# Antibody design against a DUF3168 domain-containing protein

A glutamate in a short loop between two strands is the most distinctive residue of this site on the DUF3168 domain-containing protein. The starting antibody Fv surrounded it with heavy-chain loops, while the light chain lay along the adjoining strands and reached a helix.

Target sequence: MNAITQTRKLVQSRLREAELRAVDYEPDRLSTPQVVIGAGSPYLQQGETFSTDTLNLRLVCIAQNGPDYQVQRDIDEMIIKVTDVLAGIPQVQTYQVNAPMTLVAENFTAPAVEITTTITIERT

Starting Fv: VH: EVQLLESGPGLVKPSQTLSLTCTVSGGSISSGGSLWSWIRQHPGKGLEWIGYISYSGRTHYNPSLKSRVAMSVDTSKNQFSLTLSSVTAADTAVYYCARLHSLEIGNMIWGQGTLVTVSS VL: DIQMTQSPSSLSASVGDRVTIACRASQSGFANLNWYQQKPGKAPKLLIYAISNLQSGVPSRFSGSGSGTDFTLTISSVRPEDFATYFCQQLYGYQLTFGQGTKVDIK

Folding the sequences together gives this model.
Amino acid sequence: MNAITQTRKLVQSRLREAELRAVDYEPDRLSTPQVVIGAGSPYLQQGETFSTDTLNLRLVCIAQNGPDYQVQRDIDEMIIKVTDVLAGIPQVQTYQVNAPMTLVAENFTAPAVEITTTITIERT
Amino acid sequence: EVQLLESGPGLVKPSQTLSLTCTVSGGSISSGGSLWSWIRQHPGKGLEWIGYISYSGRTHYNPSLKSRVAMSVDTSKNQFSLTLSSVTAADTAVYYCARLHSLEIGNMIWGQGTLVTVSS
Amino acid sequence: DIQMTQSPSSLSASVGDRVTIACRASQSGFANLNWYQQKPGKAPKLLIYAISNLQSGVPSRFSGSGSGTDFTLTISSVRPEDFATYFCQQLYGYQLTFGQGTKVDIK
Repeated sequence: MNAITQTRKLVQSRLREAELRAVDYEPDRLSTPQVVIGAGSPYLQQGETFSTDTLNLRLVCIAQNGPDYQVQRDIDEMIIKVTDVLAGIPQVQTYQVNAPMTLVAENFTAPAVEITTTITIERT
Repeated sequence: EVQLLESGPGLVKPSQTLSLTCTVSGGSISSGGSLWSWIRQHPGKGLEWIGYISYSGRTHYNPSLKSRVAMSVDTSKNQFSLTLSSVTAADTAVYYCARLHSLEIGNMIWGQGTLVTVSS
Repeated sequence: DIQMTQSPSSLSASVGDRVTIACRASQSGFANLNWYQQKPGKAPKLLIYAISNLQSGVPSRFSGSGSGTDFTLTISSVRPEDFATYFCQQLYGYQLTFGQGTKVDIK
């Protein structure tokens, strides 16, 4: 299992331990609530040393619809849970929380937030 | 990468039906996750969203055009289409097809556009 | 219904000028507010998504800001290739709405 896959699985596992419905790669069908782990842009960059690279991931955090006040609280709770998970992973260099927005899927719309993260990976 | 190309007649007479097709390459409509869109731009004016269609045929239309618009998808040809009935000179515009991907937030891929002129 | 109002509708600028373009939405929503650049005969090109995020490959002289219903696109130092028409765009529910555009001409 390559270093990119190992890192994505690590992130997924830690999100699931925090009781988030995390899926790796785009699922066939979106659901709510859910965290989708996708590729960032740029996806992979050469690291500061010969043995490391920098992996960029996009976490699309999709909340469940509801009354506006509950949605705002649910989004904020997802942000805290996800960023706490990322802060607890030593290889994570940074993360950024973009403004909450409406995700538009084929059959529904839902509140969402994009969290980007930069992670150091080791080459083997 | 996904690419989109509009095709159809460049000239349509008033009261007739305008028909356009968008051919998708470098990706598949049937894979889902996207809303396939038509957007038009009137001469010297701004952009107007016409509608979306999903791979399953579910549609969302601009309310101002809903009574005249129909969209369809043919996943076997990797195409989606627009019809606009009862056209007038006000429907003269450049018509773009575009893809809105649900998880690529903010990212819309556009075709090159095709001019449709409504004239006698 | 949802309307987007841009100001000004046109402006003239010299290379090196700071340019600001305002956009006002009739509806407040989440941050589904984008900025596009369009040159004659070309499709719109995404510059900024979700109010302030630069699209990959877009120069850092472009920036976006705002909240609620009031948004701004800024070009910190205009370059010759920046003379174009700029559109704001909001997605509210399934509805895409565009501003009427701001033409930026060379002085």

All structures and binding effects described here were predicted by computation, and none was measured. H: and L: mark the binder's heavy and light chains, and unprefixed residues, such as that glutamate, Glu106, belong to the target. Numbering is sequential along each chain and follows no antibody scheme. Each variant was built on, and compared with, the best design so far.

## The Glu106 loop and the strand leading into it

H:p.Ser54Lys/H:p.Arg58Tyr came out far behind in the prediction. In CDR-H2, H:Ser54 had rested against Glu106 and H:Arg58 had hydrogen-bonded to Asn107. The variant could not be placed reliably. Lysine might seem suited to a glutamate, but its length, or the loss of arginine's hydrogen-bond donors, may have disturbed the fit.

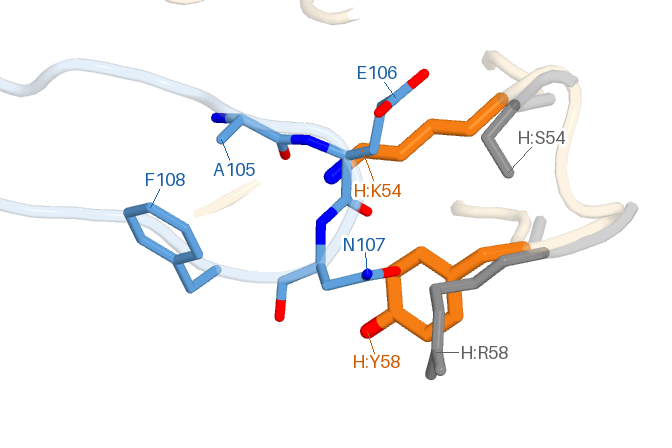
H:p.Ser54Lys/H:p.Arg58Tyr laid onto the earlier pose near Glu106 and Asn107, with old side chains gray, new ones orange and target residues blue. In every panel, a dashed line is a polar contact in that particular model; the text follows the consensus of the predictions, so the two can differ.

H:p.Tyr55Phe/L:p.Asn32Ser finished about level in the prediction and was not kept. H:Phe55 only grazed Glu106, which gained hydrogen bonds from H:Ser54 and H:Ser56 but lost one from the H:Gly33 backbone. L:Ser32 still met Met101, without asparagine's bond to the Thr102 backbone. Gains and losses may have cancelled.

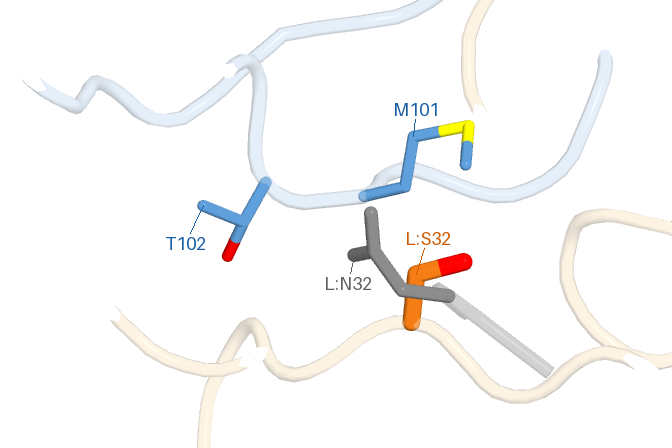
L:p.Asn32Ser beside Met101 and Thr102.

The prediction put H:p.Leu35Asn/H:p.His60Tyr far behind. H:Leu35 had lain against Glu106, with H:His60 at the fringe of contact. No dependable complex emerged, so the effects of a polar amide and a larger ring could not be separated.

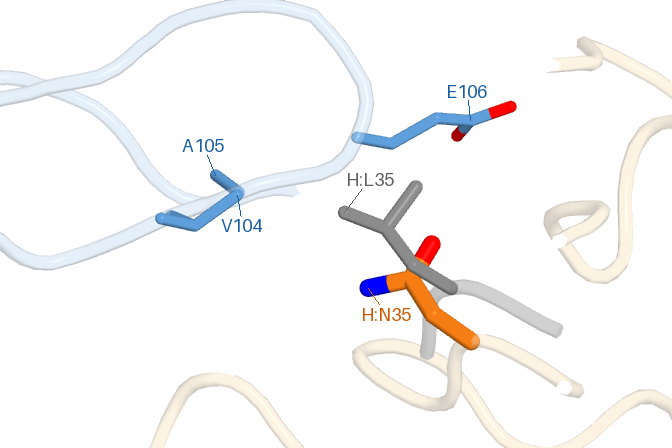
H:p.Leu35Asn near Val104, Ala105 and Glu106.

H:p.Tyr55His/L:p.Asn32Gly came out ahead in the prediction and became the best design so far. Both new residues touched the target only lightly. Around them, H:Ser56 gained a hydrogen bond to Glu106, H:Arg58 settled against it, and H:Leu35 shifted to Val104, although the bonds from H:Gly33 and L:Asn32 were lost. Removing a side chain beside Met101 may have let the Fv seat better, but neither edit was tested alone.

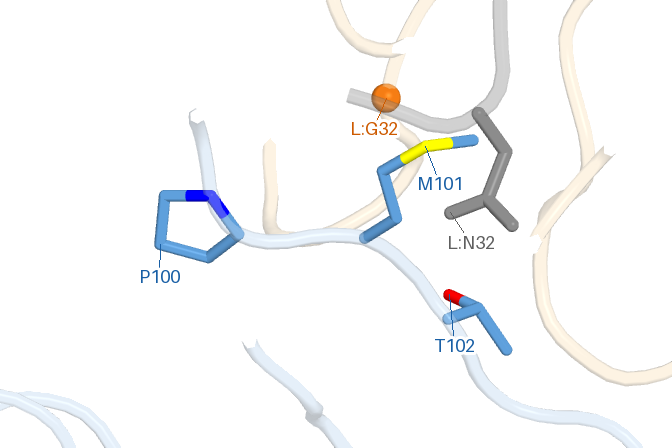
L:p.Asn32Gly beside Pro100, Met101 and Thr102.

## The surface from Pro100 to Phe108

With L:p.Gly32Ile/L:p.Ala50Tyr, the design fell far behind in the prediction. L:Ile32 pressed on Met101, and L:Tyr50 spread over Asn98, Ala99, Met101 and Glu114, bonding to the Ala99 backbone. Meanwhile, the heavy chain largely reverted to its starting contacts around Glu106, suggesting that the added bulk undid the new seating.

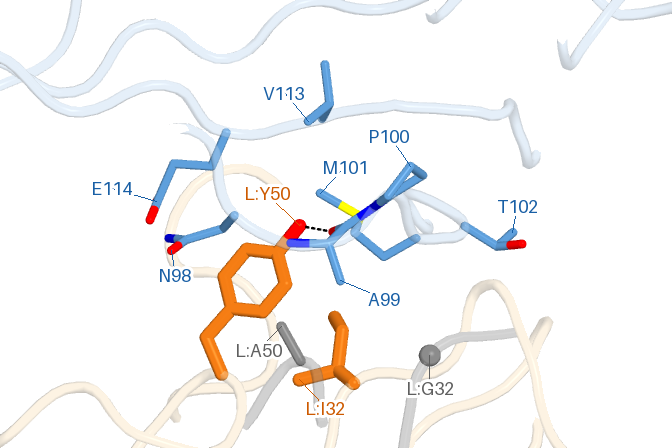
L:p.Gly32Ile/L:p.Ala50Tyr with Asn98, Ala99, Met101 and Glu114.

H:p.Leu35Phe/L:p.Phe30Gln landed far behind in the prediction. H:Leu35 had covered Val104, while L:Phe30 in CDR-L1 lay between the helix (Val71, Gln72, Ile75) and Pro100 and Pro111. The variant's placement was uncertain. Glutamine may suit that mostly nonpolar patch poorly, and a ring may crowd Val104.

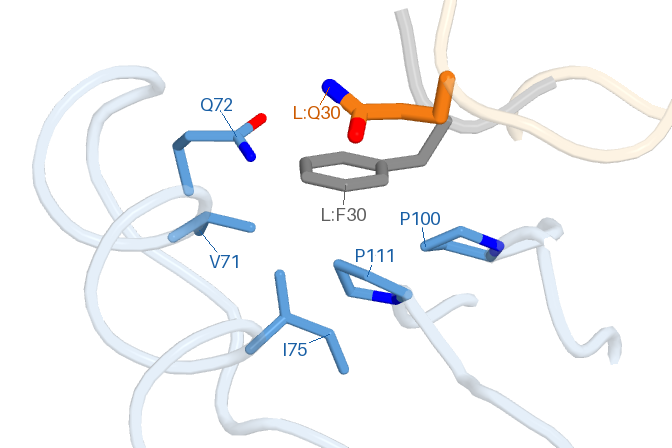
L:p.Phe30Gln laid onto the earlier pose among Val71, Gln72, Ile75, Pro100 and Pro111.

The CDR-H3 variant H:p.Ser102Met/H:p.Ile105Val came out far behind in the prediction. H:Met102 exchanged serine's hydrogen bond to the Val104 backbone for contact with Ala105 and Glu106. The shorter H:Val105 kept Met101 but no longer reached Val60. Either an unpaired backbone group or the thinner nonpolar contact could have been costly.

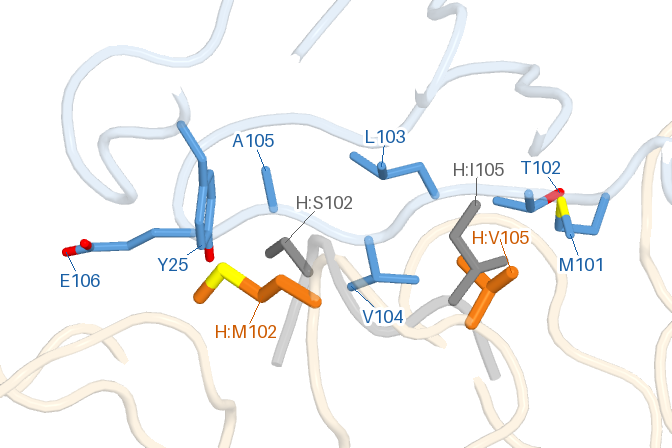
H:p.Ser102Met/H:p.Ile105Val along the target from Met101 to Glu106.

H:p.Leu35Trp/L:p.Tyr94Ile ended far behind in the prediction, without a trustworthy binding arrangement. In CDR-L3, L:Tyr94 had contacted Val104, Phe108 and Thr109 and bonded to the backbones of Ala105 and Phe108. Isoleucine offers neither ring nor hydroxyl, and H:Trp35 may also have been too large beside Val104.

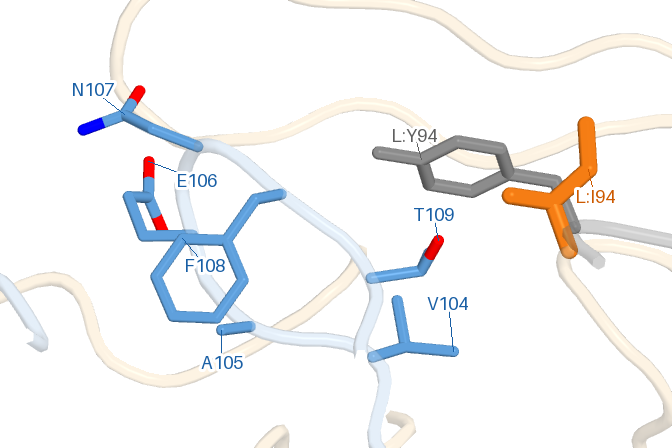
L:p.Tyr94Ile near Val104, Ala105, Phe108 and Thr109.

## The Glu114 strand and the helix patch

The prediction left H:p.Glu104Trp/L:p.Tyr49Trp far behind. H:Glu104 had just reached Arg58, and the framework residue L:Tyr49 had hydrogen-bonded to Glu114. The indoles may have been too bulky, though there was no reliable model to confirm it.

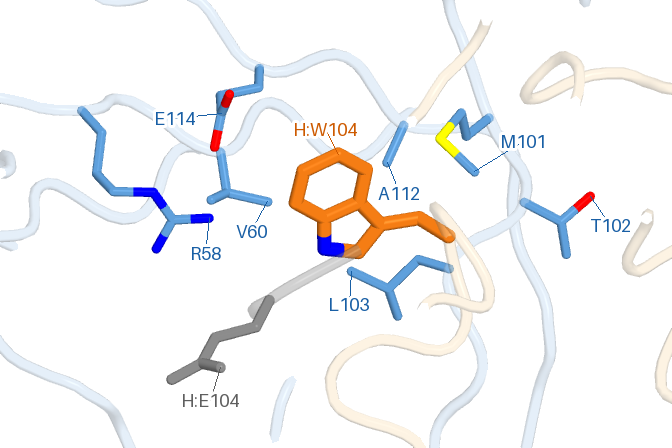
H:p.Glu104Trp laid onto the earlier pose near Arg58, Val60 and Glu114.

L:p.Phe30Asp/L:p.Gly93Ser dropped far behind in the prediction. L:Asp30 lost the helix, Pro111 and the backbone bonds to Thr102, and L:Ser93 found no lasting partner. Burying a carboxylate among valine and proline side chains is costly, which plausibly explains the withdrawal.

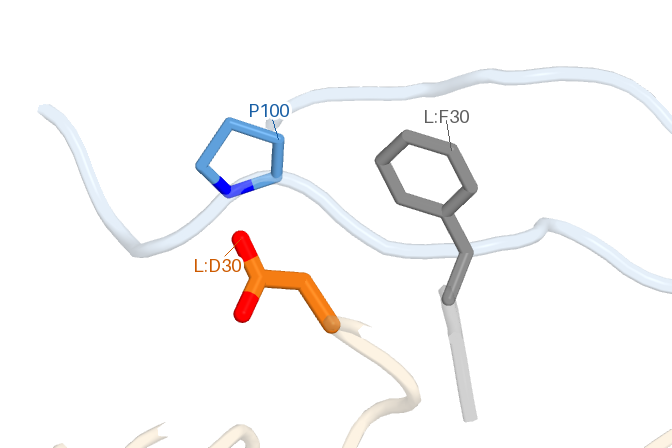
L:p.Phe30Asp near Pro100, with the old binder laid onto the new pose.

L:p.Tyr49Asn/L:p.Tyr92Arg moved ahead in the prediction, and both edits were carried forward. L:Asn49 gave up the hydrogen bond to Glu114 and merely brushed Met101, while L:Arg92 stayed as marginal to Thr102 as tyrosine had been. The contacts did not explain the gain.

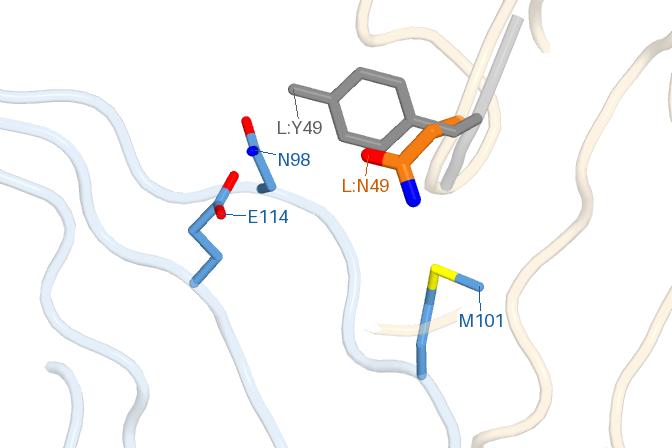
L:p.Tyr49Asn beside Asn98, Met101 and Glu114.

L:p.Phe30Met/L:p.Asn49Thr came out ahead in the prediction, becoming the best design so far. L:Met30 retained Val71, Gln72, Pro100 and Pro111 but not the backbone bonds to Thr102, and L:Thr49 remained peripheral. Elsewhere, L:Leu91 gained contact with Thr102 and H:Ile105 traded Val60 for Ala112. Flexible methionine probably preserved the nonpolar cover that glutamine and aspartate could not, though the gain belonged to the pair.

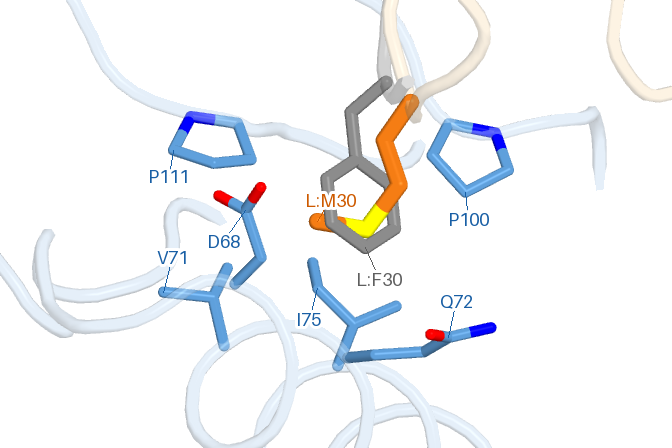
L:p.Phe30Met among Val71, Gln72, Pro100 and Pro111.

## The loops at Asn98 and Asn107

In CDR-L2, L:p.Ala50Val/L:p.Asn53Gln fell far behind in the prediction. L:Val50 kept Met101 but exchanged Ala99 for Asn98, and L:Gln53 added a hydrogen bond to Gln96. Together with the earlier tyrosine, this suggested little spare room at L:Ala50.

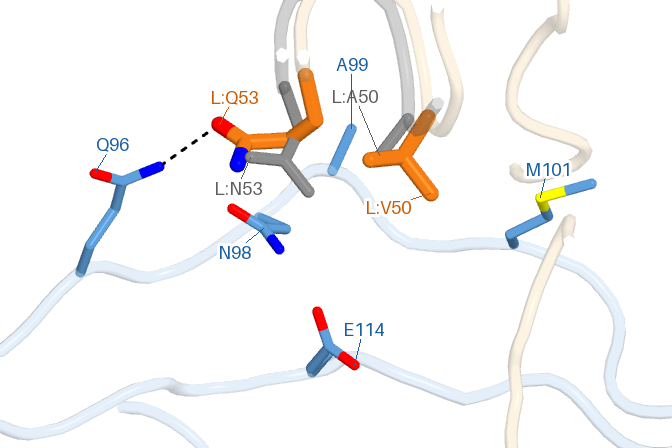
L:p.Ala50Val/L:p.Asn53Gln with Gln96, Asn98, Ala99 and Met101.

The prediction placed H:p.Ser56Ala/L:p.Gly32Val far behind. By this stage L:Gly32 shared a backbone hydrogen bond with Pro100, which valine replaced with contact on Met101. H:Ala56 lacked the hydroxyl that had bonded to Glu106, and H:Ser54 and H:Arg58 also lost their bonds there, although H:His55 gained one. Both sets of losses may have contributed.

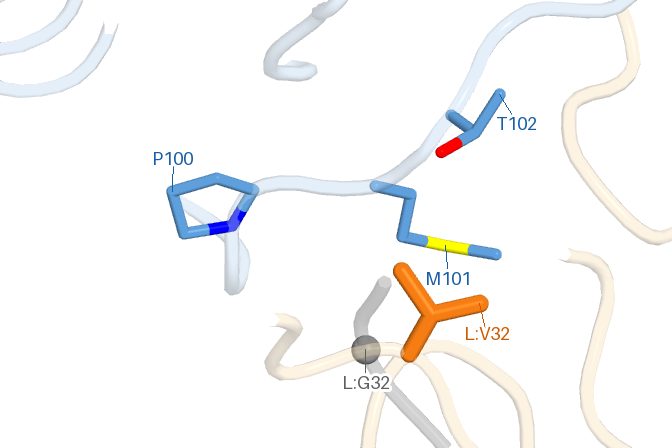
L:p.Gly32Val beside Pro100, Met101 and Thr102.

H:p.Arg58Asn/H:p.Gly106Phe came out behind in the prediction. The shorter H:Asn58 still bonded to Asn107 but no longer to the Glu106 backbone. H:Phe106 leaned on Met101, while H:Leu100 left Val104 and H:Ile105 left Ala112, possibly because the ring displaced CDR-H3.

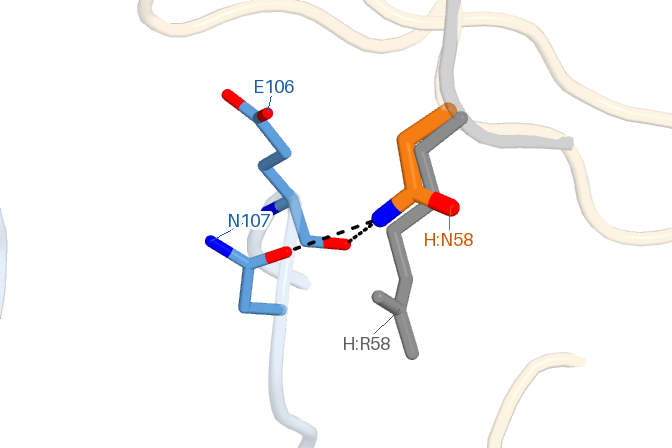
H:p.Arg58Asn beside Glu106 and Asn107.

H:p.Arg58Asn/L:p.Gly32Leu finished far behind in the prediction. H:Asn58 kept only its bond to Asn107, L:Leu32 swapped the Pro100 bond for contact with Met101, and H:Ser54 and H:Ser56 lost their bonds to Glu106. The previous variant shared the heavy-chain edit and suffered less, which pointed toward leucine without isolating it.

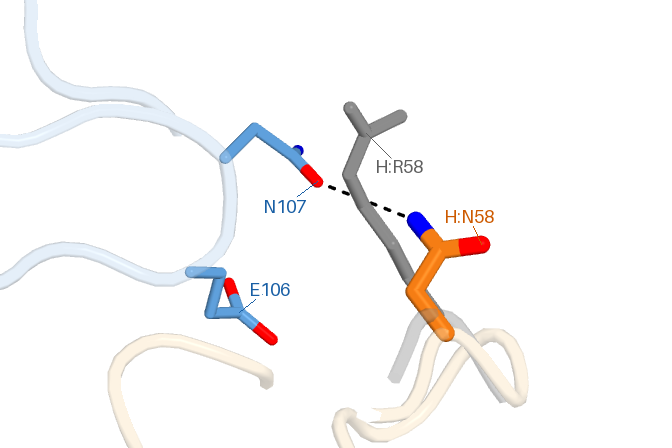
H:p.Arg58Asn in this variant, with Glu106 and Asn107.

For L:p.Gly32Pro/L:p.Asn53Met, the predicted result was far behind. L:Pro32 touched Pro100 and Met101 but lost the backbone bond, consistent with proline having no amide hydrogen. L:Met53 lay against Asn98 as asparagine had, and L:Leu91 lost its hold on Thr102.

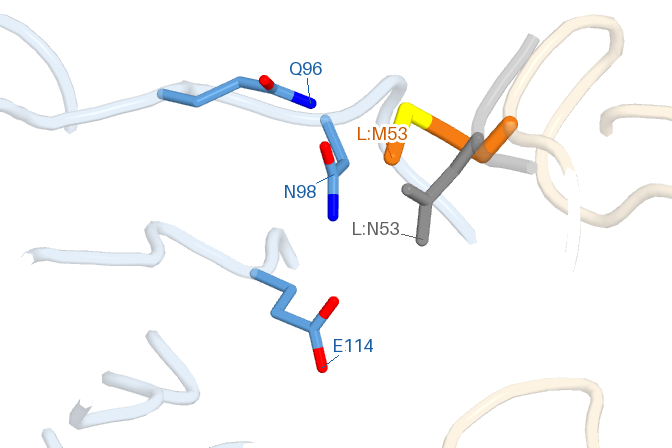
L:p.Asn53Met near Gln96, Asn98 and Glu114.

## The whole interface

The best design overall was H:p.Tyr55His/L:p.Phe30Met/L:p.Asn32Gly/L:p.Tyr49Thr/L:p.Tyr92Arg. It came out far ahead of the start in the prediction, with a confidently modelled interface.

Final Fv: VH: EVQLLESGPGLVKPSQTLSLTCTVSGGSISSGGSLWSWIRQHPGKGLEWIGYISHSGRTHYNPSLKSRVAMSVDTSKNQFSLTLSSVTAADTAVYYCARLHSLEIGNMIWGQGTLVTVSS VL: DIQMTQSPSSLSASVGDRVTIACRASQSGMAGLNWYQQKPGKAPKLLITAISNLQSGVPSRFSGSGSGTDFTLTISSVRPEDFATYFCQQLRGYQLTFGQGTKVDIK

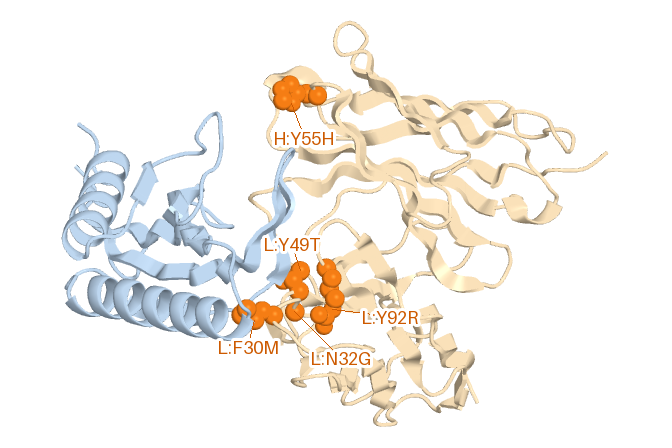
The final complex, with the target pale blue, the binder pale orange and side chains that differ from the start as orange spheres.

The predictions favored hydrogen-bond donors around Glu106 and Asn107, supplied by H:Ser54, H:Ser56, H:Arg58 and H:His60. Val104 took nonpolar cover from H:Leu35, H:Leu100, L:Leu91 and L:Tyr94, while H:Ser102 and L:Tyr94 bonded to the nearby target backbone. H:His101 bonded to Glu26, and H:Leu103 covered Leu30, Val36 and Val60, though neither binder position was varied.

Near Pro100, the predictions favored a sizeable nonpolar side chain toward the helix (L:Met30) and minimal bulk against the loop (L:Gly32, L:Ala50). The hydrogen bond to Glu114 was dispensable. Because edits came in pairs, these preferences remain inferences, as do the things to avoid: polar replacements for L:Met30, larger residues at L:Gly32 or L:Ala50, aromatic or polar replacements for H:Leu35, and extra packing bought at the cost of hydrogen bonds to the Pro100 or Val104 backbone.